User: The target is the bacterial cytotoxic translational repressor of a toxin-antitoxin stability system.

Target sequence: MVFYDEDIKNDIKKGVLPQQIARLFVHAFQALDQTGDLNLFDIKKLKTSSSDEFYRLRKGKYRAIFTMSGRDFYVHAITKRGEVYRKWP

Starting nanobody, numbered sequentially along its chain: QVQLVESGGGLVQPGGSLRLSCAASGFLSDDALLIWVRQAPGKGPEWIAYIVDGRKKYRDDSTKGRFTISRDNAKNTLYLQMTSLKPEDTALYYCARRELEGDGEEYRGPGTQVTVSS

In silico complex, binder last:
């Protein structure tokens, strides 16, 4: 199954994440959920010295940050690449 | 070359507070996952909180209620403000930076010890 962080859902509602971009990632994660084949998309596992296993899936100027547990996908964020330095809120 | 150094650990009583700092040097961009991880004695390392794209995420509601992750970009410093500390929070705390581009490299510090005891 695929679970999306509430911030992603809120970003879609607010128009911060365009719906057409969100649909590209939804379709990608549906395909991953159905096939289990990470090679279908531009995915890289982030190197880590801890027990976490974060992955990055790219589509154009956007990327998704996600984790996996068993058969489940947990999508943490969908962000635009090349972000300028942001101040903390 | 990116280097991370943690500070602010120590011995505190239950209910106490600490602010951990992670000073970063070298070339830094916004294209990274900035994360705090802890490792308790005899346990595997566990992530606590991270920042990506200015968004803060916490492992669970207990962590969110007591710990606050933040970043000062002018000082290239990541913080973990901890309050209401419990003996279960005793661990080595370290920060890491995981690049979102290229090979997904991790840069981490050596850690700072937090001990919560009477």
């Amino acid at each position: 199954m695929v679970f999306y962080d509430e911030d992603i859902k809120n970003d879609i509602k607010k128009g911060v994440l365009p719906q057409q971009i969100a649909r590209l990632f939804v379709h990608a994660f549906q395909a991953l959920d159905q096939t289990g084949d990470l090679n279908l998309f531009d995915i890289k596992k982030l190197k880590t010295s801890s027990s976490d296993e974060f992955y990055r899936l790219r589509k154009g100027k956007y990327r998704a940050i996600f984790t996996m547990s068993g058969r489940d996908f947990y999508v943490h964020a969908i962000t635009k690449r090349g972000e300028v330095y942001r101040k903390w809120p | 070359q990116v280097q991370l150094v943690e500070s602010g650990g120590g011995l505190v009583q239950p209910g106490g507070s600490l602010r951990l700092s992670c000073a970063a040097s070298g070339f830094l961009s916004d294209d990274a996952l900035l994360i705090w991880v802890r490792q308790a004695p005899g346990k595997g390392p566990e992530w606590i909180a991270y920042i990506v794209d200015g968004r803060k995420k916490y492992r669970d509601d207990s962590t969110k209620g007591r710990f606050t992750i933040s970043r000062d970009n002018a000082k290239n410093t990541l913080y973990l403000q901890m309050t209401s500390l419990k003996p279960e929070d005793t661990a080595l705390y370290y920060c890491a930076r995981r690049e979102l581009e290229g090979d997904g490299e991790e840069y981490r510090g050596p850690g700072t010890q937090v001990t919560v005891s009477s």

Advisor: All structures and binding outcomes here are predictions, with no affinity measurements behind them.

User: How does D53Q, in the binder's CDR2, fare?

Advisor: D53Q is about as likely to bind as the start, by the model. The aspartate forms a salt bridge with target R86 but sits near the like charge of E83. Glutamine keeps the packing against target T79 and hydrogen-bonds to the K80 backbone. Removing an attraction and a repulsion together may even out. The start remains the running best.

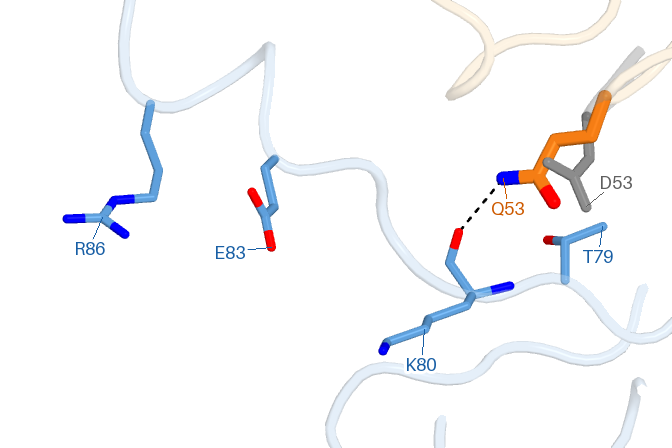
D53Q beside target T79, K80, E83 and R86, with the old side chain gray, the new one orange and target residues blue. Throughout, dashed lines are the polar contacts of just the one model drawn; the discussion ignores those that don't recur across predictions.

User: What about G54F, next door?

Advisor: G54F underperforms in silico and is dropped. The glycine has no steady target contact, and the candidate cannot be placed reliably, so contacts do not explain the result.

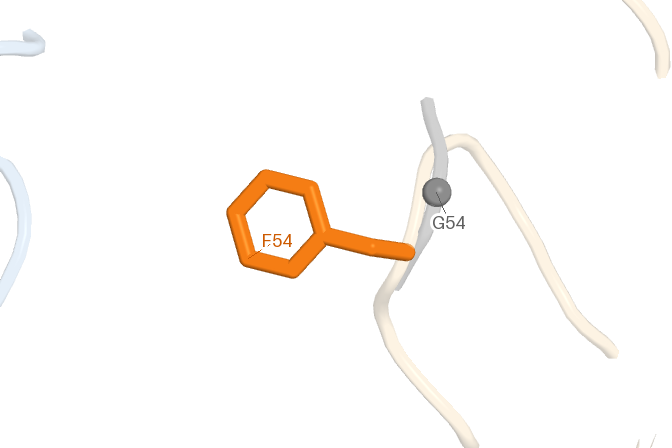
G54F, with no target residue near enough to draw.

User: And D31Y/E105D, in CDR1 and CDR3?

Advisor: The calculation has no real preference between D31Y/E105D and the running best, so neither edit is kept. Binder position 31 trades a salt bridge with target R63 and a hydrogen bond to the G82 backbone for packing against R63, K80 and R81. Binder D105 retains the salt bridge to target K47, while binder E101 loses its bridge to target R58. New packing may offset lost charge pairing.

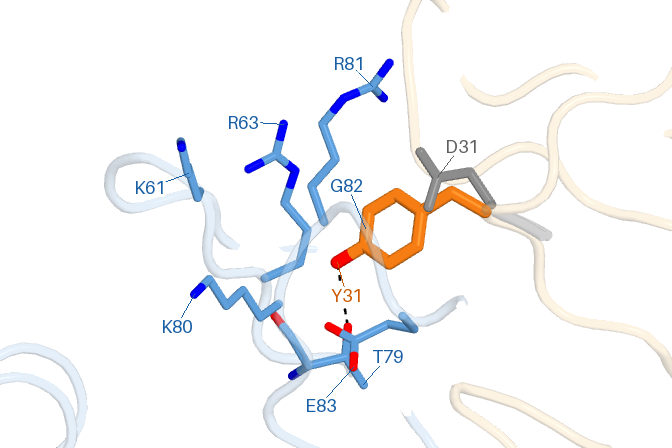
D31Y with target R63, K80, R81 and G82 among its neighbors.

User: What does L100I do in CDR3?

Advisor: L100I performs about the same in silico and is not adopted. Both isomers lie against target R63 and I65, with isoleucine touching R56 in place of L46. The site seems to tolerate this small change of shape.

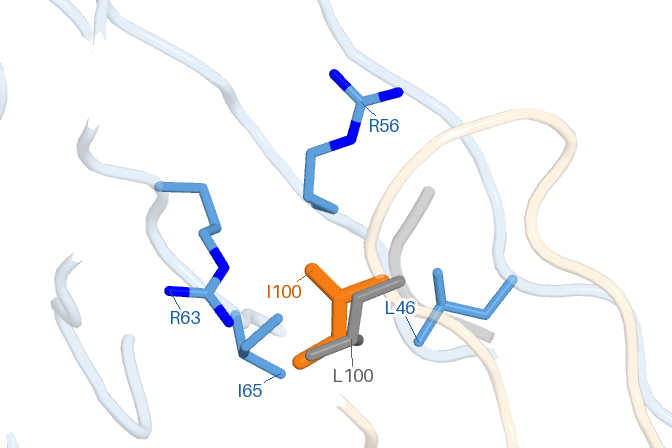
L100I among target L46, R56, R63 and I65.

User: How about the adjacent E99F?

Advisor: The calculation disfavors E99F, so the glutamate stays. It only grazes target L46, and the candidate has no dependable pose to show why phenylalanine does worse.

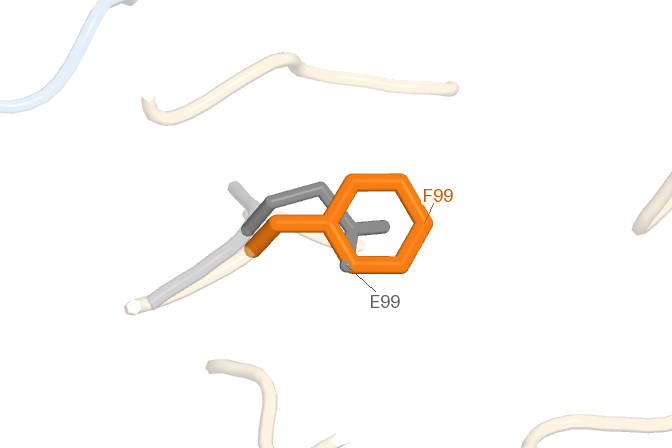
E99F, with no target residue within drawing range.

User: What happens with D30N in CDR1?

Advisor: D30N leaves binding about equally likely, by the model. The aspartate rests against target E83, V84 and Y85 and hydrogen-bonds to the backbone of Y85 and R86. Asparagine instead concentrates its packing and hydrogen bonding on target R86, apparently an even exchange. The running best is unchanged.

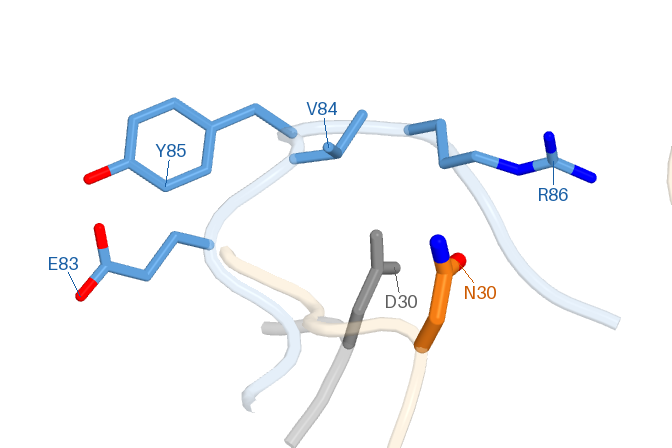
D30N alongside target E83, V84, Y85 and R86.

User: And Y50W/L100Y, spanning CDR2 and CDR3?

Advisor: Y50W/L100Y underperforms in silico and is set aside. Binder Y50 lies against target F54 and H76, hydrogen-bonding to the latter, while binder L100 meets target L46, R63 and I65. Larger side chains might crowd these sites, but the candidate's placement is uncertain and neither edit can be singled out.

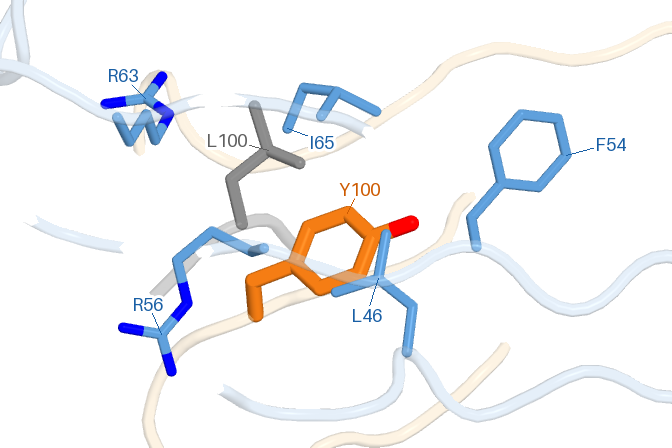
L100Y, laid onto the earlier design's pose, with target L46, F54, R56, R63 and I65.

User: What does E99V give in CDR3?

Advisor: E99V is less likely to bind, by the model, and is not kept. No trustworthy pose emerges. Since both a small and a large hydrophobic replacement do worse, the glutamate may support the loop's shape or charge balance, though its slight target contact cannot establish that.

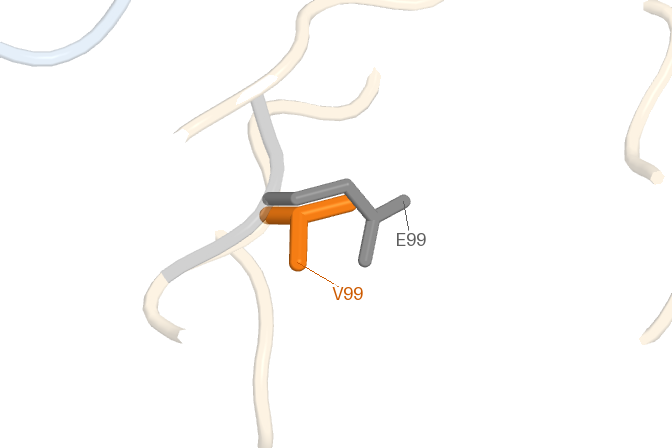
E99V, with no target residue close enough to show.

User: How does L33M/E105D, in CDR1 and CDR3, compare?

Advisor: L33M/E105D outperforms the start in silico and becomes the running best. Leucine touches target F54, whereas the longer, flexible methionine reaches both F54 and L46. Binder D105 keeps the salt bridge to target K47 without the glutamate's packing, and binder D30 loses contact with target E83 and V84. Wider hydrophobic coverage is a plausible reason for the gain, but neither edit is tried alone.

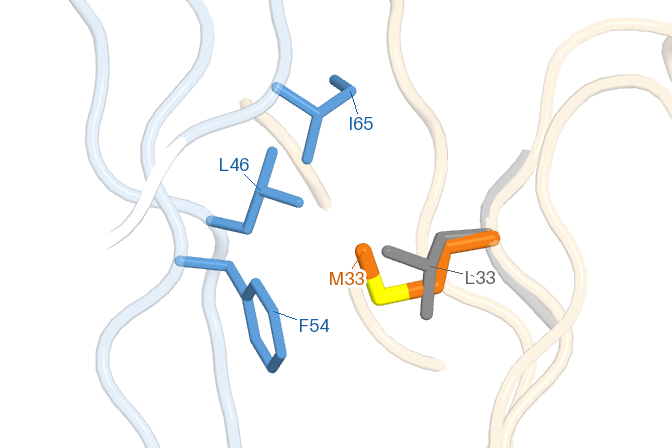
L33M near target L46, F54 and I65.

User: On that background, what about D30I/G102L, also in CDR1 and CDR3?

Advisor: D30I/G102L is disfavored by the calculation and dropped. In the running best, binder D30 has no stable target contact and G102 only brushes target K44 and R56. Without a reliable pose for the candidate, the cause stays open.

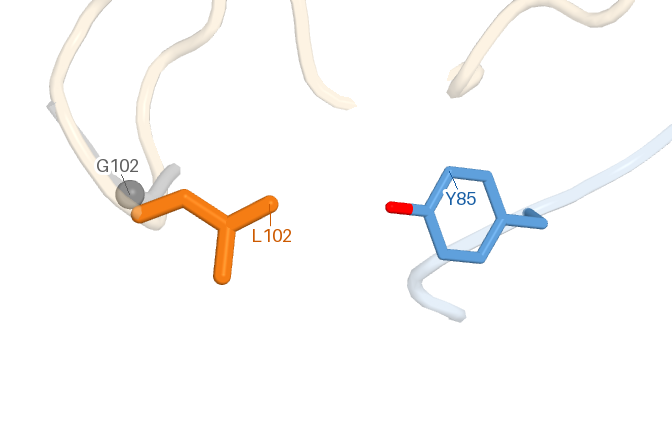
G102L with target Y85.

User: And D31L/G104E, in the same two loops?

Advisor: By the model, D31L/G104E is far less likely to bind, so neither edit survives. Binder D31 pairs with target R63 and hydrogen-bonds to the G82 backbone, while binder G104 bonds backbone to backbone with target K47. Leucine cannot form a salt bridge, and replacing glycine may strain the loop. Both are inferences, since the edits come together and the candidate's placement is unresolved.

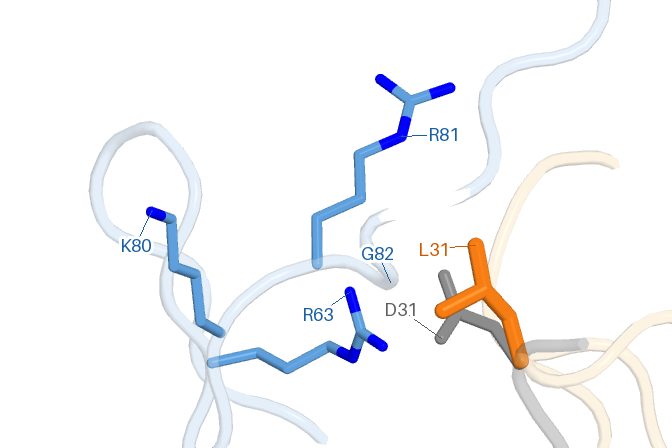
D31L beside target R63, K80, R81 and G82.

User: What comes of R98V in CDR3?

Advisor: R98V is strongly favored by the calculation and joins the running best. Arginine hydrogen-bonds to target T48 and S50 and forms a salt bridge with D52. Valine gives these up to nestle against target L46 and T48. In the binder framework, P45 gains packing on target S49 and a backbone hydrogen bond with S51, and binder W47 reaches target H76, although binder V37 loses target S50. A compact nonpolar residue probably suits this spot and lets the neighboring surfaces settle together.

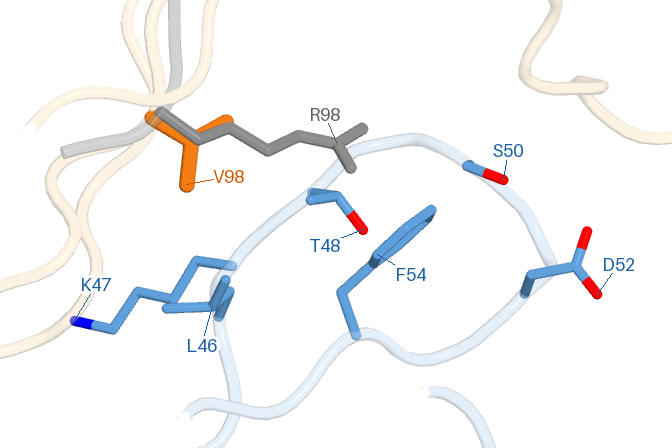
R98V among target L46, K47, T48, S50, D52 and F54.

User: How does D31I do in CDR1?

Advisor: D31I underperforms the running best in silico, so the aspartate is retained. Isoleucine touches target R63 and R81 but forfeits the R63 salt bridge. Binder L100 also loses its packing on target R63 and its backbone hydrogen bond to R56. A new hydrogen bond from binder D53 to target T79 apparently does not compensate.

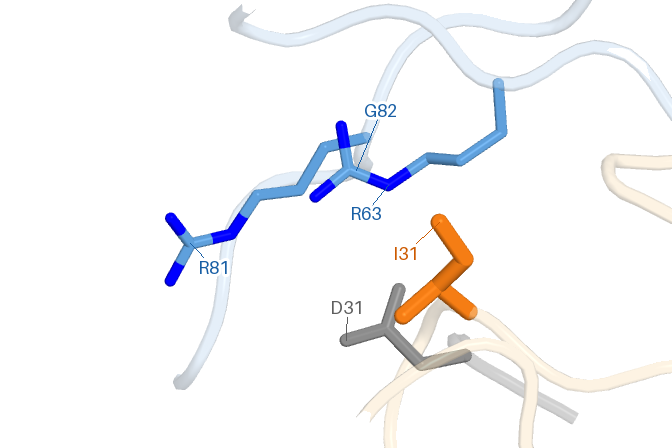
D31I next to target R63, R81 and G82.

User: What about R55V in CDR2?

Advisor: R55V makes binding more likely, by the model, and is carried forward. It exchanges a salt bridge with target D11 for packing against T79. Binder D31 and D53 gain salt bridges to target R81 and R63 respectively, while binder E101 loses its bridge to R81. Binder Y50 takes over from L100 against target I65. Removing a positive charge may help the binder's acidic loops approach this basic region.

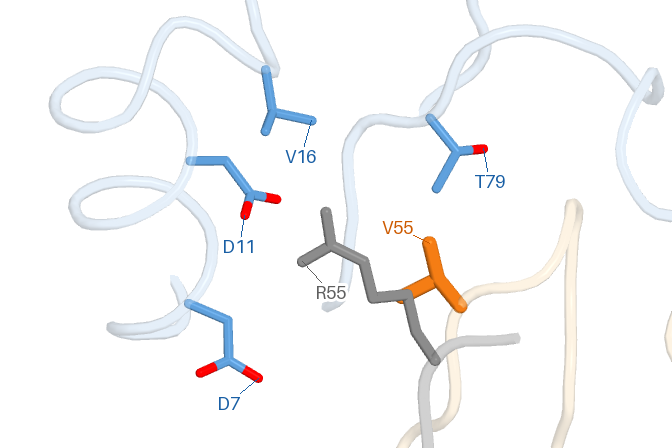
R55V with target D7, D11, V16 and T79.

User: And D53P, in the same loop?

Advisor: The calculation disfavors D53P, leaving the running best as it is. By now the aspartate pairs with target R63, hydrogen-bonds to T79 and lies against T79 and K80. Proline touches only target G82, and binder Y50 loses target I65. The missing polar contacts, perhaps along with proline's rigid backbone, could account for the drop.

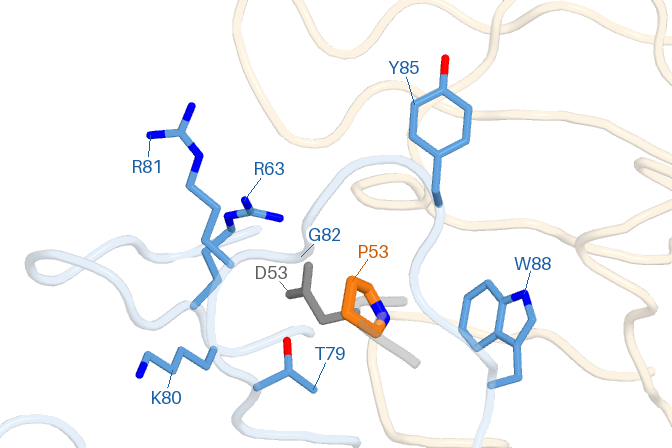
D53P near target R63, T79, K80 and G82.

User: How does L100Y/E106T fare in CDR3?

Advisor: L100Y/E106T underperforms in silico and is not adopted. Tyrosine preserves leucine's contacts with target L46, R56 and R63. Binder E106 packs against target T48 and S49 and hydrogen-bonds to S49, whereas the shorter threonine turns to target K47. The backbone bond between binder G104 and target K47 also disappears. These losses may outweigh some added packing elsewhere, but the two edits' effects cannot be separated.

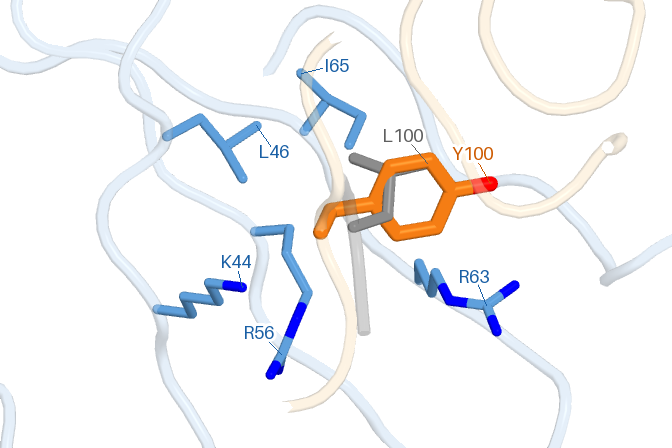
L100Y among target K44, L46, R56, R63 and I65.

User: What does G54W/R59H do in CDR2?

Advisor: G54W/R59H is less likely to bind, by the model, and is dropped. For all its bulk, tryptophan only skims target V16 and V84, much as glycine skims V84 and Y85. Histidine, usually uncharged, gives up the arginine's salt bridge with target D52, and binder D30 loses its backbone hydrogen bond to target R63. Either edit could be responsible.

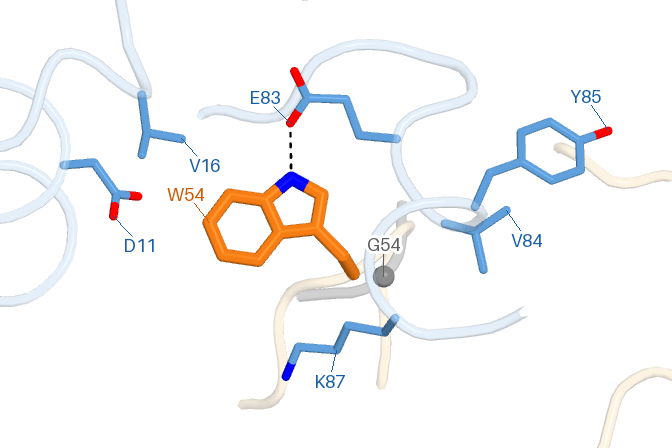
G54W with target V16, V84 and Y85 among the surrounding residues.

User: Which design comes out best overall?

Advisor: The one carrying L33M/R55V/R98V/E105D, which far outperforms the start in silico and has a confidently predicted interface.

Its sequence: QVQLVESGGGLVQPGGSLRLSCAASGFLSDDAMLIWVRQAPGKGPEWIAYIVDGVKKYRDDSTKGRFTISRDNAKNTLYLQMTSLKPEDTALYYCARVELEGDGDEYRGPGTQVTVSS

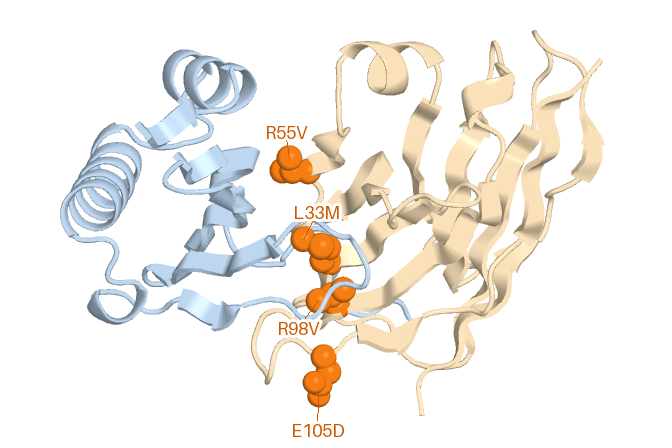
The whole final complex, with the target pale blue, the binder pale orange and side chains that differ from the start as orange spheres.

User: What does this target want from a binder?

Advisor: The predictions favor nonpolar cover over target L46, F54 and I65, supplied by binder M33, W47, Y50, V52, V98 and L100. The clearest gains from single edits come from replacing arginine with compact valine, at binder position 98 above all and also at 55, even though each gives up a salt bridge.

Around that center, the favored design matches charges. Binder D31, D53 and E101 face the basic patch of target R58, R63 and R81, and binder D105 pairs with target K47. Binder K57 meets target D5 and D7, and binder R59 meets target D52. Hydrogen bonds from binder G104, E106 and P45 hold the target stretch from K47 to S51. Several of these positions are never edited, so their roles rest on modelled contacts alone. There is also some latitude, since D30N, D53Q, L100I and D31Y/E105D each make little difference to the starting design.

The predictions argue against isoleucine at binder position 31, proline at 53, a bulky aromatic at 54 and hydrophobic replacements for E99. Tyrosine at 100 and the edits at 50, 59, 102, 104 and 106 are disfavored only as parts of pairs, so keeping the original residues there is a more tentative preference.